# A nanobody against a Snodgrassella winged helix-turn-helix domain

The target is a winged helix-turn-helix domain-containing protein from Snodgrassella, possibly just one domain of it.

Target sequence: MTTKAAQTIQILEYMRAGNSITPIEALQLFGCMRLGARIYDLKQDGHVINTLMVKDEKSGVRYARYSLASLD

The binder is a 125-residue nanobody, numbered sequentially rather than by an antibody scheme.

Starting sequence: EVQLVESGGGLVEAGGSLRLSCVASGLTLSNYNNAWFRQVPGQEREFVSHISSRDGSTYYADSVKGRFTISRDNAKNAMYLQMNELKPDDTAVYYCAAIEPPRGYSSSELPKFFWGQGTQVTVSS

The two are predicted to dock like this:
Amino acid sequence: MTTKAAQTIQILEYMRAGNSITPIEALQLFGCMRLGARIYDLKQDGHVINTLMVKDEKSGVRYARYSLASLD
Amino acid sequence: EVQLVESGGGLVEAGGSLRLSCVASGLTLSNYNNAWFRQVPGQEREFVSHISSRDGSTYYADSVKGRFTISRDNAKNAMYLQMNELKPDDTAVYYCAAIEPPRGYSSSELPKFFWGQGTQVTVSS
């Protein structure tokens, strides 16, 4: 029913596979327009998530790159 | 043609137990992330538990850890939620879900997901 709930699981499993993820990647891969909100939800569920602030050289736009702090 | 059908809900006294079942047809559950969510009227669906399609790892919301257990029976193409030590706050409609694993960038389609119809769990004090 809710896309948000499904996206949270999809994003978690993507990161568990060894990937990091950014807002544009979340949009492209999962149709997720609010990655930060999904990351917040994962943190509330007890996941430890690294945030790396990245700057796009061409545009100067700053964005977050998220990954799991430990992989199983 | 994909169907997920929940059963096992009902009324139970606080401290009691229930076992929810979700039988799938039109897909093989082990190829999907298997999940349970719950919803109280007027609120968004809340994550309860899931089984990873990748490695079978299980995850639980903090509010249910130690009380609920998710499992799958591949022969029956069914997933289950064993709910012990039930509390009035567990009262909700419970939904099972099958959620397609993540895809790579080369895919033109977004991953799909399927929901069951829901089963009511009511925990009386």
């Amino acid at each position: 029913m809710t896309t948000k709930a499904a996206q949270t699981i999809q994003i978690l499993e993507y990161m568990r596979a060894g990937n990091s993820i950014t807002p544009i990647e979340a949009l492209q891969l999962f149709g997720c327009m609010r990655l930060g909100a999904r990351i917040y939800d994962l943190k509330q569920d007890g996941h430890v998530i690294n945030t790396l602030m990245v700057k796009d050289e061409k545009s100067g736009v700053r964005y977050a790159r998220y990954s799991l702090a430990s992989l199983d | 043609e994909v169907q997920l059908v929940e059963s096992g809900g009902g009324l139970v006294e606080a401290g009691g137990s229930l076992r929810l079942s979700c039988v799938a047809s039109g897909l093989t559950l082990s190829n999907y992330n298997n999940a349970w969510f719950r919803q109280v009227p007027g609120q968004e669906r809340e994550f309860v538990s899931h089984i990873s399609s990748r490695d079978g790892s299980t995850y639980y919301a903090d509010s249910v850890k130690g009380r609920f257990t998710i499992s799958r029976d591949n022969a029956k193409n069914a997933m289950y939620l064993q709910m012990n030590e039930l509390k009035p706050d567990d009262t909700a409609v419970y939904y099972c879900a099958a959620i397609e694993p993540p895809r790579g960038y080369s895919s033109s389609e977004l991953p799909k997901f399927f929901w069951g119809q829901g089963t009511q769990v009511t925990v009386s004090s």

The site centers on the target's first helix, which presents small and hydrophobic side chains (A5, A6, I9) alongside polar and charged ones (Q10, E13, R16). It extends to L29 and F30 at the end of another helix, and to nearby loops.

All structures and outcomes here are computed predictions, with no experimental check. Each mutant is made from the best design so far, called the parent sequence, and compared with it.

## N33->S

Predicted binding after N33->S is much weaker. In the parent sequence, N33 of CDR1 packs against target I9. Serine is shorter and may leave that hydrophobic side chain poorly covered, although the mutant has no reliable pose in which to check this. N33 stays.

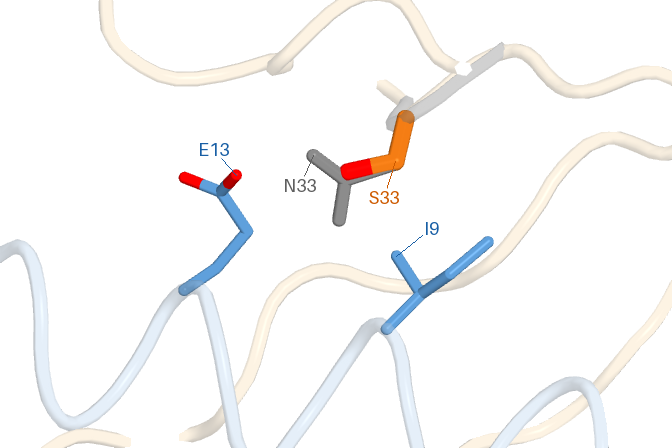
N33->S laid onto the parent's pose near target I9 and E13, with the old side chain gray, the new one orange and target residues blue. Only one of the repeated predictions is pictured each time, with dashes for its possible hydrogen bonds; the description keeps to bonds found in a majority of the models.

## F113->L

The F113->L mutation reduces predicted affinity. F113, in CDR3, lies against target T3 and A6. The mutant's placement is uncertain, but leucine keeps the hydrophobic character, so the loss plausibly reflects the missing broad, flat ring. The mutation is dropped.

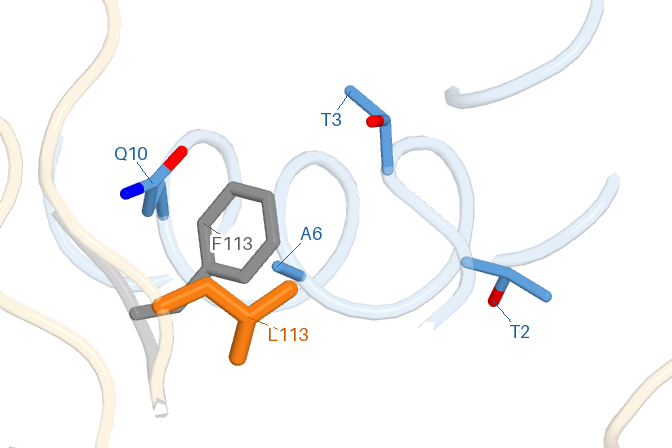
F113->L laid onto the parent's pose near target T2, T3, A6 and Q10.

## S52->N

For S52->N, the computed verdict is a badly impaired binder. The hydroxyl of S52, in CDR2, hydrogen-bonds to target E13. Asparagine can also donate hydrogen bonds, yet no dependable pose emerges, suggesting that its larger amide does not fit here. Serine is kept.

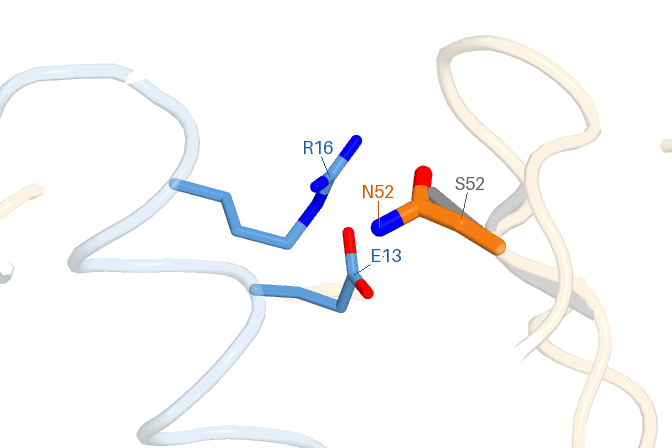
S52->N laid onto the parent's pose near target E13 and R16.

## P102->Y

Changing P102->Y in CDR3 brings a predicted enhancement of binding. Proline packs against target E13, Y14 and F30, whereas tyrosine meets Y14, L29 and F30. A large aromatic ring probably suits this cluster of rings and leucine.

The gain comes even though binder Y105 loses its hydrogen bond to target E25 and its packing on E25 and Q28. This mutant becomes the parent sequence.

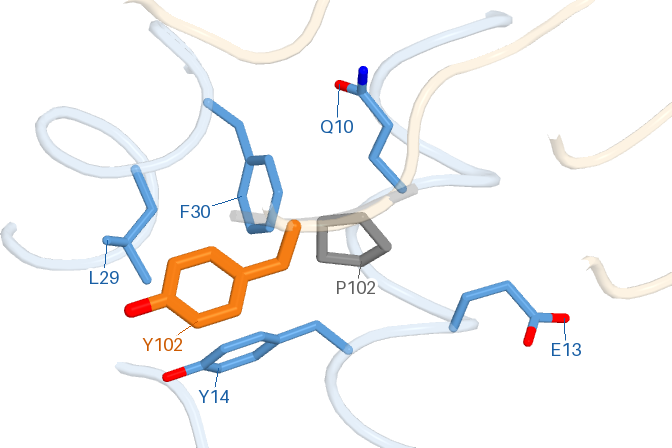
P102->Y with target Q10, E13, Y14, L29 and F30.

## L110->Y

Set against the parent sequence, L110->Y is about indistinguishable in predicted binding. L110, in CDR3, rests on target F30 and G31. Tyrosine keeps both contacts, adds L29 and hydrogen-bonds to the backbone of L27. Extra contacts need not bring a gain, perhaps because a new hydrogen bond must replace one to water. L110 remains.

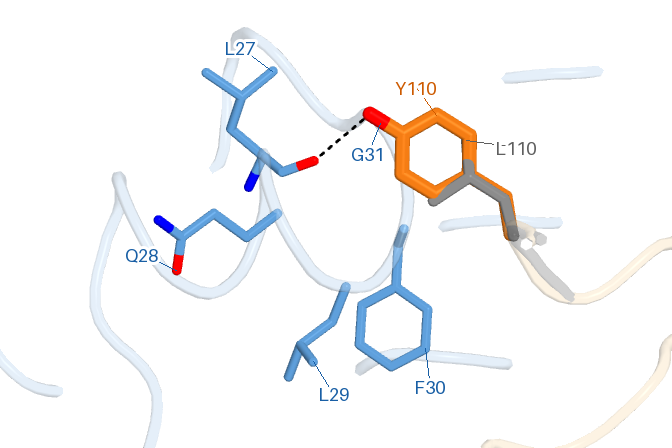
L110->Y with target L27, Q28, L29, F30 and G31.

## S52->N with Y102 present

Binding after S52->N in this parent sequence is predicted to be much weaker. Here the serine hydrogen-bonds to both target E13 and R16, as a hydroxyl can act as donor and acceptor at once. Asparagine again gives no trustworthy pose and is discarded. Seeing this in two backgrounds strengthens the case for a tight local fit.

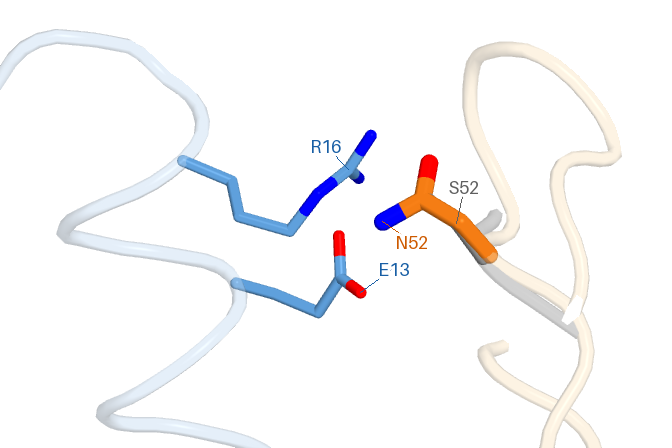
S52->N laid onto the Y102 parent's pose near target E13 and R16.

## Y59->N

The Y59->N mutation sharply reduces modelled affinity. Y59, in CDR2, hydrogen-bonds to target R16 and packs against R16, H47 and D72. The mutant cannot be placed with confidence. Asparagine is polar too, but likely lacks the reach and ring surface to lie along the arginine. Y59 stays.

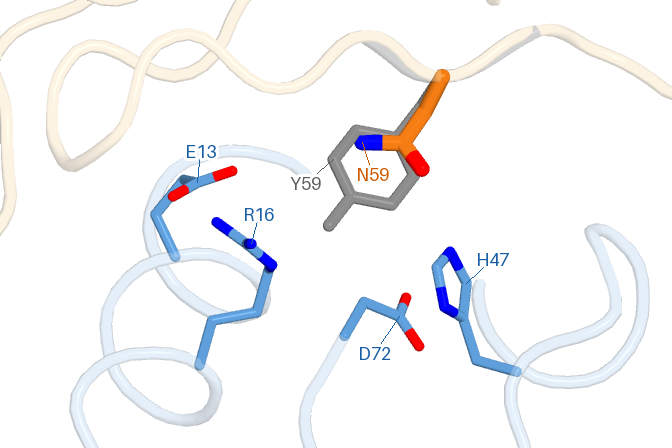
Y59->N laid onto the parent's pose near target E13, R16, H47 and D72.

## P111->I

The predicted verdict on P111->I is a severely impaired binder. P111, in CDR3, sits against target F30. Isoleucine is amply hydrophobic, yet the complex has no well-defined pose. Proline also restricts the backbone, so it may be holding the loop in shape. It is retained.

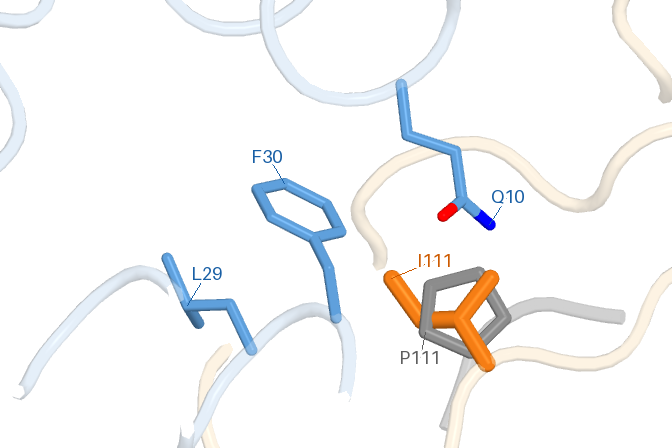
P111->I with target Q10, L29 and F30.

## S52->K, Y59->N, E100->Q and L110->Y

Combining S52->K, Y59->N, E100->Q and L110->Y leads to a large predicted impairment. In the parent sequence, S52 and Y59 both hydrogen-bond to target R16, the backbone of CDR3 residue E100 bonds to Q10, and L110 covers F30 and G31. No reliable pose shows what replaces these contacts.

Y59->N is very damaging alone and could suffice, while L110->Y alone is neutral. Lysine at 52 might be crowded or repelled by R16, but neither it nor E100->Q is isolated. None is carried forward.

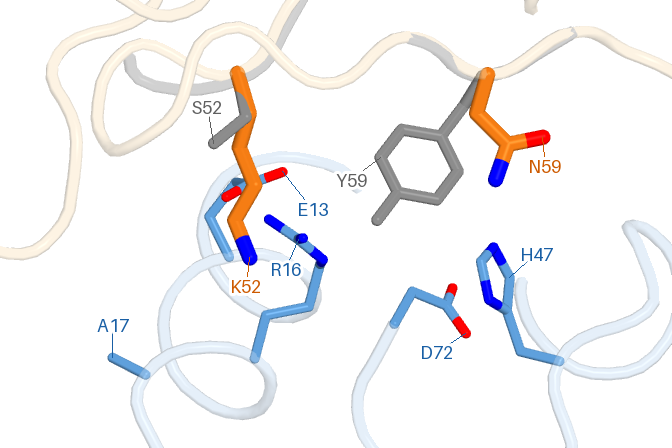
Y59->N and S52->K laid onto the parent's pose near target E13, R16, A17, H47 and D72.

## D55->S

Compared with the parent sequence, D55->S is far inferior in computed binding. D55, in CDR2, forms a salt bridge with target R16. The mutant's pose is unresolved, but serine carries no charge, making loss of the ion pair the likely cause. Aspartate stays.

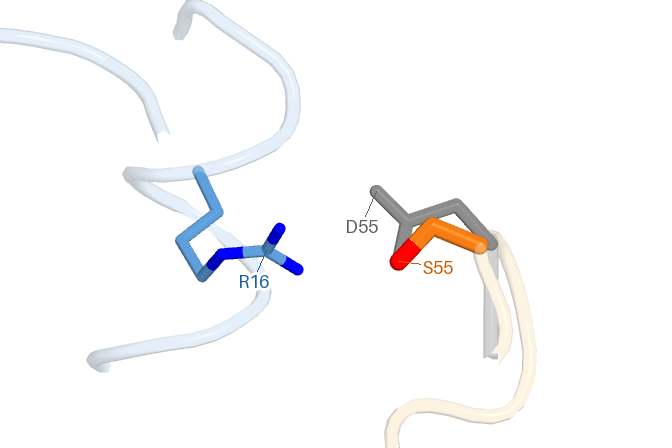
D55->S laid onto the parent's pose near target R16.

## Y102->S

Binding after Y102->S is expected to be much weaker. The CDR3 tyrosine spans target Y14, L29 and F30, while the serine mutant finds no convincing pose. Serine keeps a hydroxyl but little else, which points to the ring as the useful part. Y102 is kept.

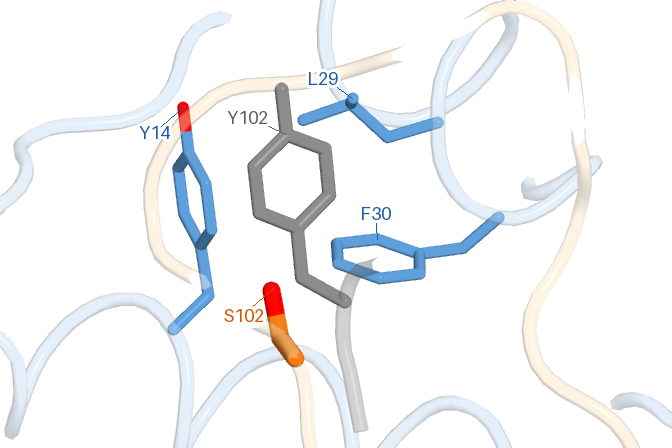
Y102->S with target Y14, L29 and F30.

## Y102->I

The Y102->I mutation greatly reduces predicted affinity. Isoleucine offers a hydrophobic partner for target Y14, L29 and F30, but it too yields no reliable pose. Shape seems to matter: a side chain branched near the backbone may fit poorly where tyrosine's ring, or the original proline's, is accommodated. The parent sequence stands.

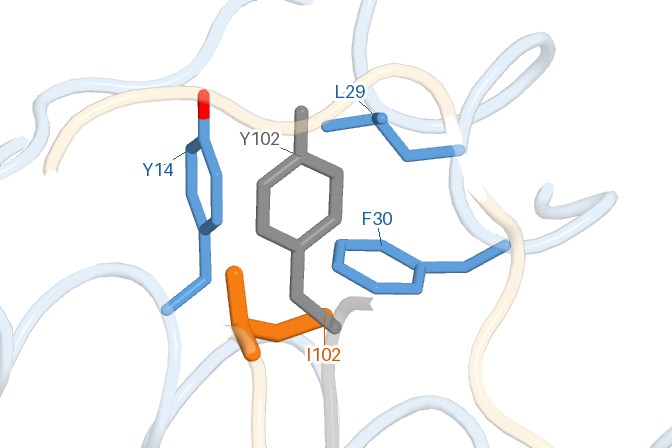
Y102->I with target Y14, L29 and F30.

## P111->V

For P111->V, the modelled verdict is a greatly impaired binder. Valine is close to proline in size, yet the packing against target F30 gives way to an uncertain pose. Together with the isoleucine mutant, this suggests a need for proline's constrained shape, though both replacements are beta-branched and could share that handicap. P111 stays.

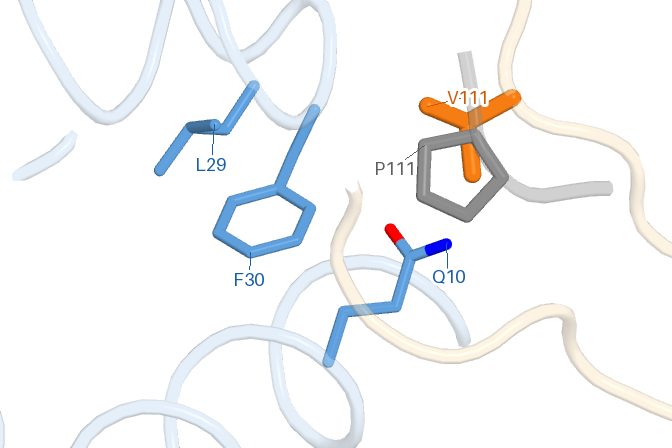
P111->V with target Q10, L29 and F30.

## S57->H

Changing S57->H in CDR2 results in a predicted enhancement of binding. Serine hydrogen-bonds to target R16, whereas histidine only grazes it, and binder Y59 also loses its packing against target D72. The contacts do not explain the gain, but they suggest that this particular hydrogen bond is dispensable. H57 enters the parent sequence.

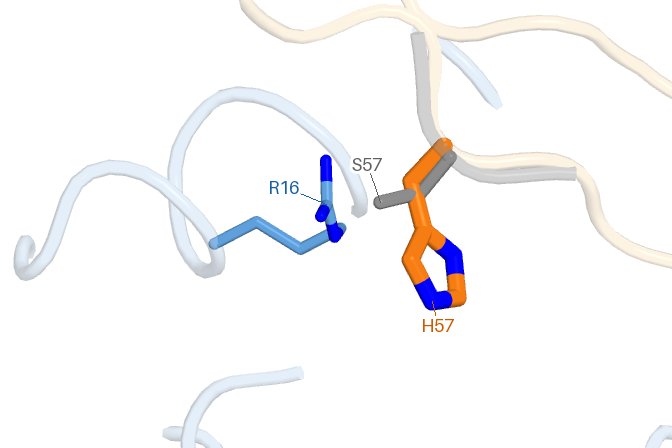
S57->H with target R16.

## R54->N, Y59->L, I99->Y and F113->Y

Against the parent sequence, the mutant with R54->N, Y59->L, I99->Y and F113->Y is far inferior in predicted binding. R54, in CDR2, packs on target A17 and hydrogen-bonds to the backbone of R16, despite their like charges. Y59 engages R16 and H47. In CDR3, I99 covers A6, I9 and Q10, and F113 touches T3 and A6.

The mutant has no dependable pose. Losing the tyrosine at 59 is a reasonable suspect given Y59->N, but the blame cannot be assigned to one mutation. All four are dropped.

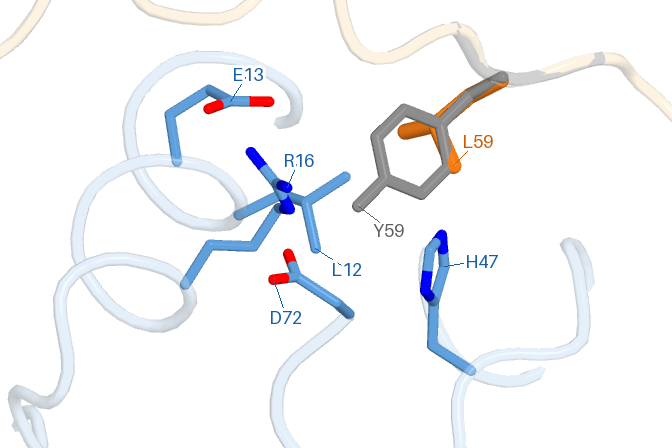
Y59->L laid onto the parent's pose near target L12, E13, R16, H47 and D72.

## N33->H, Y102->W, K112->A and F113->Y

Predicted binding after N33->H, Y102->W, K112->A and F113->Y is stronger. H33 keeps asparagine's contact with target I9 and also reaches E13. W102 holds Y14 and F30 but gives up L29. In CDR3, K112 only brushes Q10, and A112 makes no lasting contact. Y113 stays on A6, trades T3 for T2 and packs against Q10, to which it also hydrogen-bonds.

Elsewhere, binder F37, E44 and Y59 gain packing on target A6, K4 and L12 respectively, while W115 loses T2. Larger rings may cover the first helix more fully, but credit belongs to the group, and all four mutations are kept.

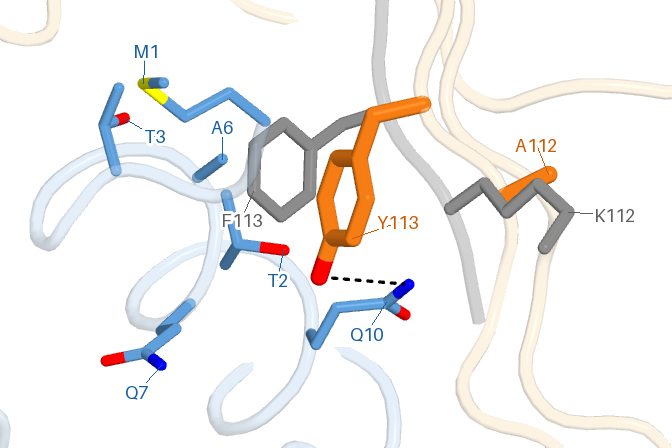
F113->Y and K112->A with target M1, T2, T3, A6, Q7 and Q10.

## The final design

This mutant is the best overall, with a confidently modelled interface and far better predicted binding than the start. It carries N33->H, S57->H, P102->W, K112->A and F113->Y.

Final sequence: EVQLVESGGGLVEAGGSLRLSCVASGLTLSNYHNAWFRQVPGQEREFVSHISSRDGHTYYADSVKGRFTISRDNAKNAMYLQMNELKPDDTAVYYCAAIEPWRGYSSSELPAYFWGQGTQVTVSS

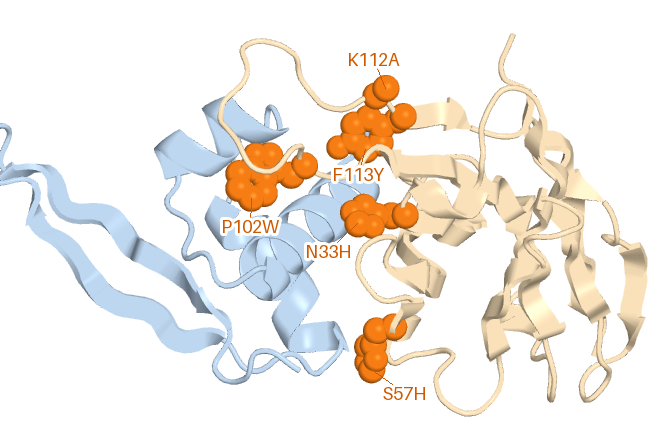
The final complex, with the target pale blue, the binder pale orange and side chains that differ from the start as orange spheres.

## What this target wants from a binder

Around target E13 and R16, the predictions favor a precise polar arrangement from CDR2: a small hydroxyl at 52, a negative charge at 55 and tyrosine at 59. Position 57 does better as histidine, for reasons that remain unclear.

At target Y14 and F30, they favor an aromatic ring at binder position 102, supported by proline at 111. Position 110 accepts leucine or tyrosine.

Along the first helix, they favor asparagine or histidine at 33 against target I9 and an aromatic residue at 113 over A6, with H33 and Y113 supported only as part of a combination. Binder F37, F47, H50 and I99 also cover I9, and E44 pairs with target K4, though none is tested alone.

The changes to avoid, by these predictions, are serine at 33, 55 or 102, asparagine at 52 or 59, and aliphatic stand-ins for the rings at 102, 111 and 113.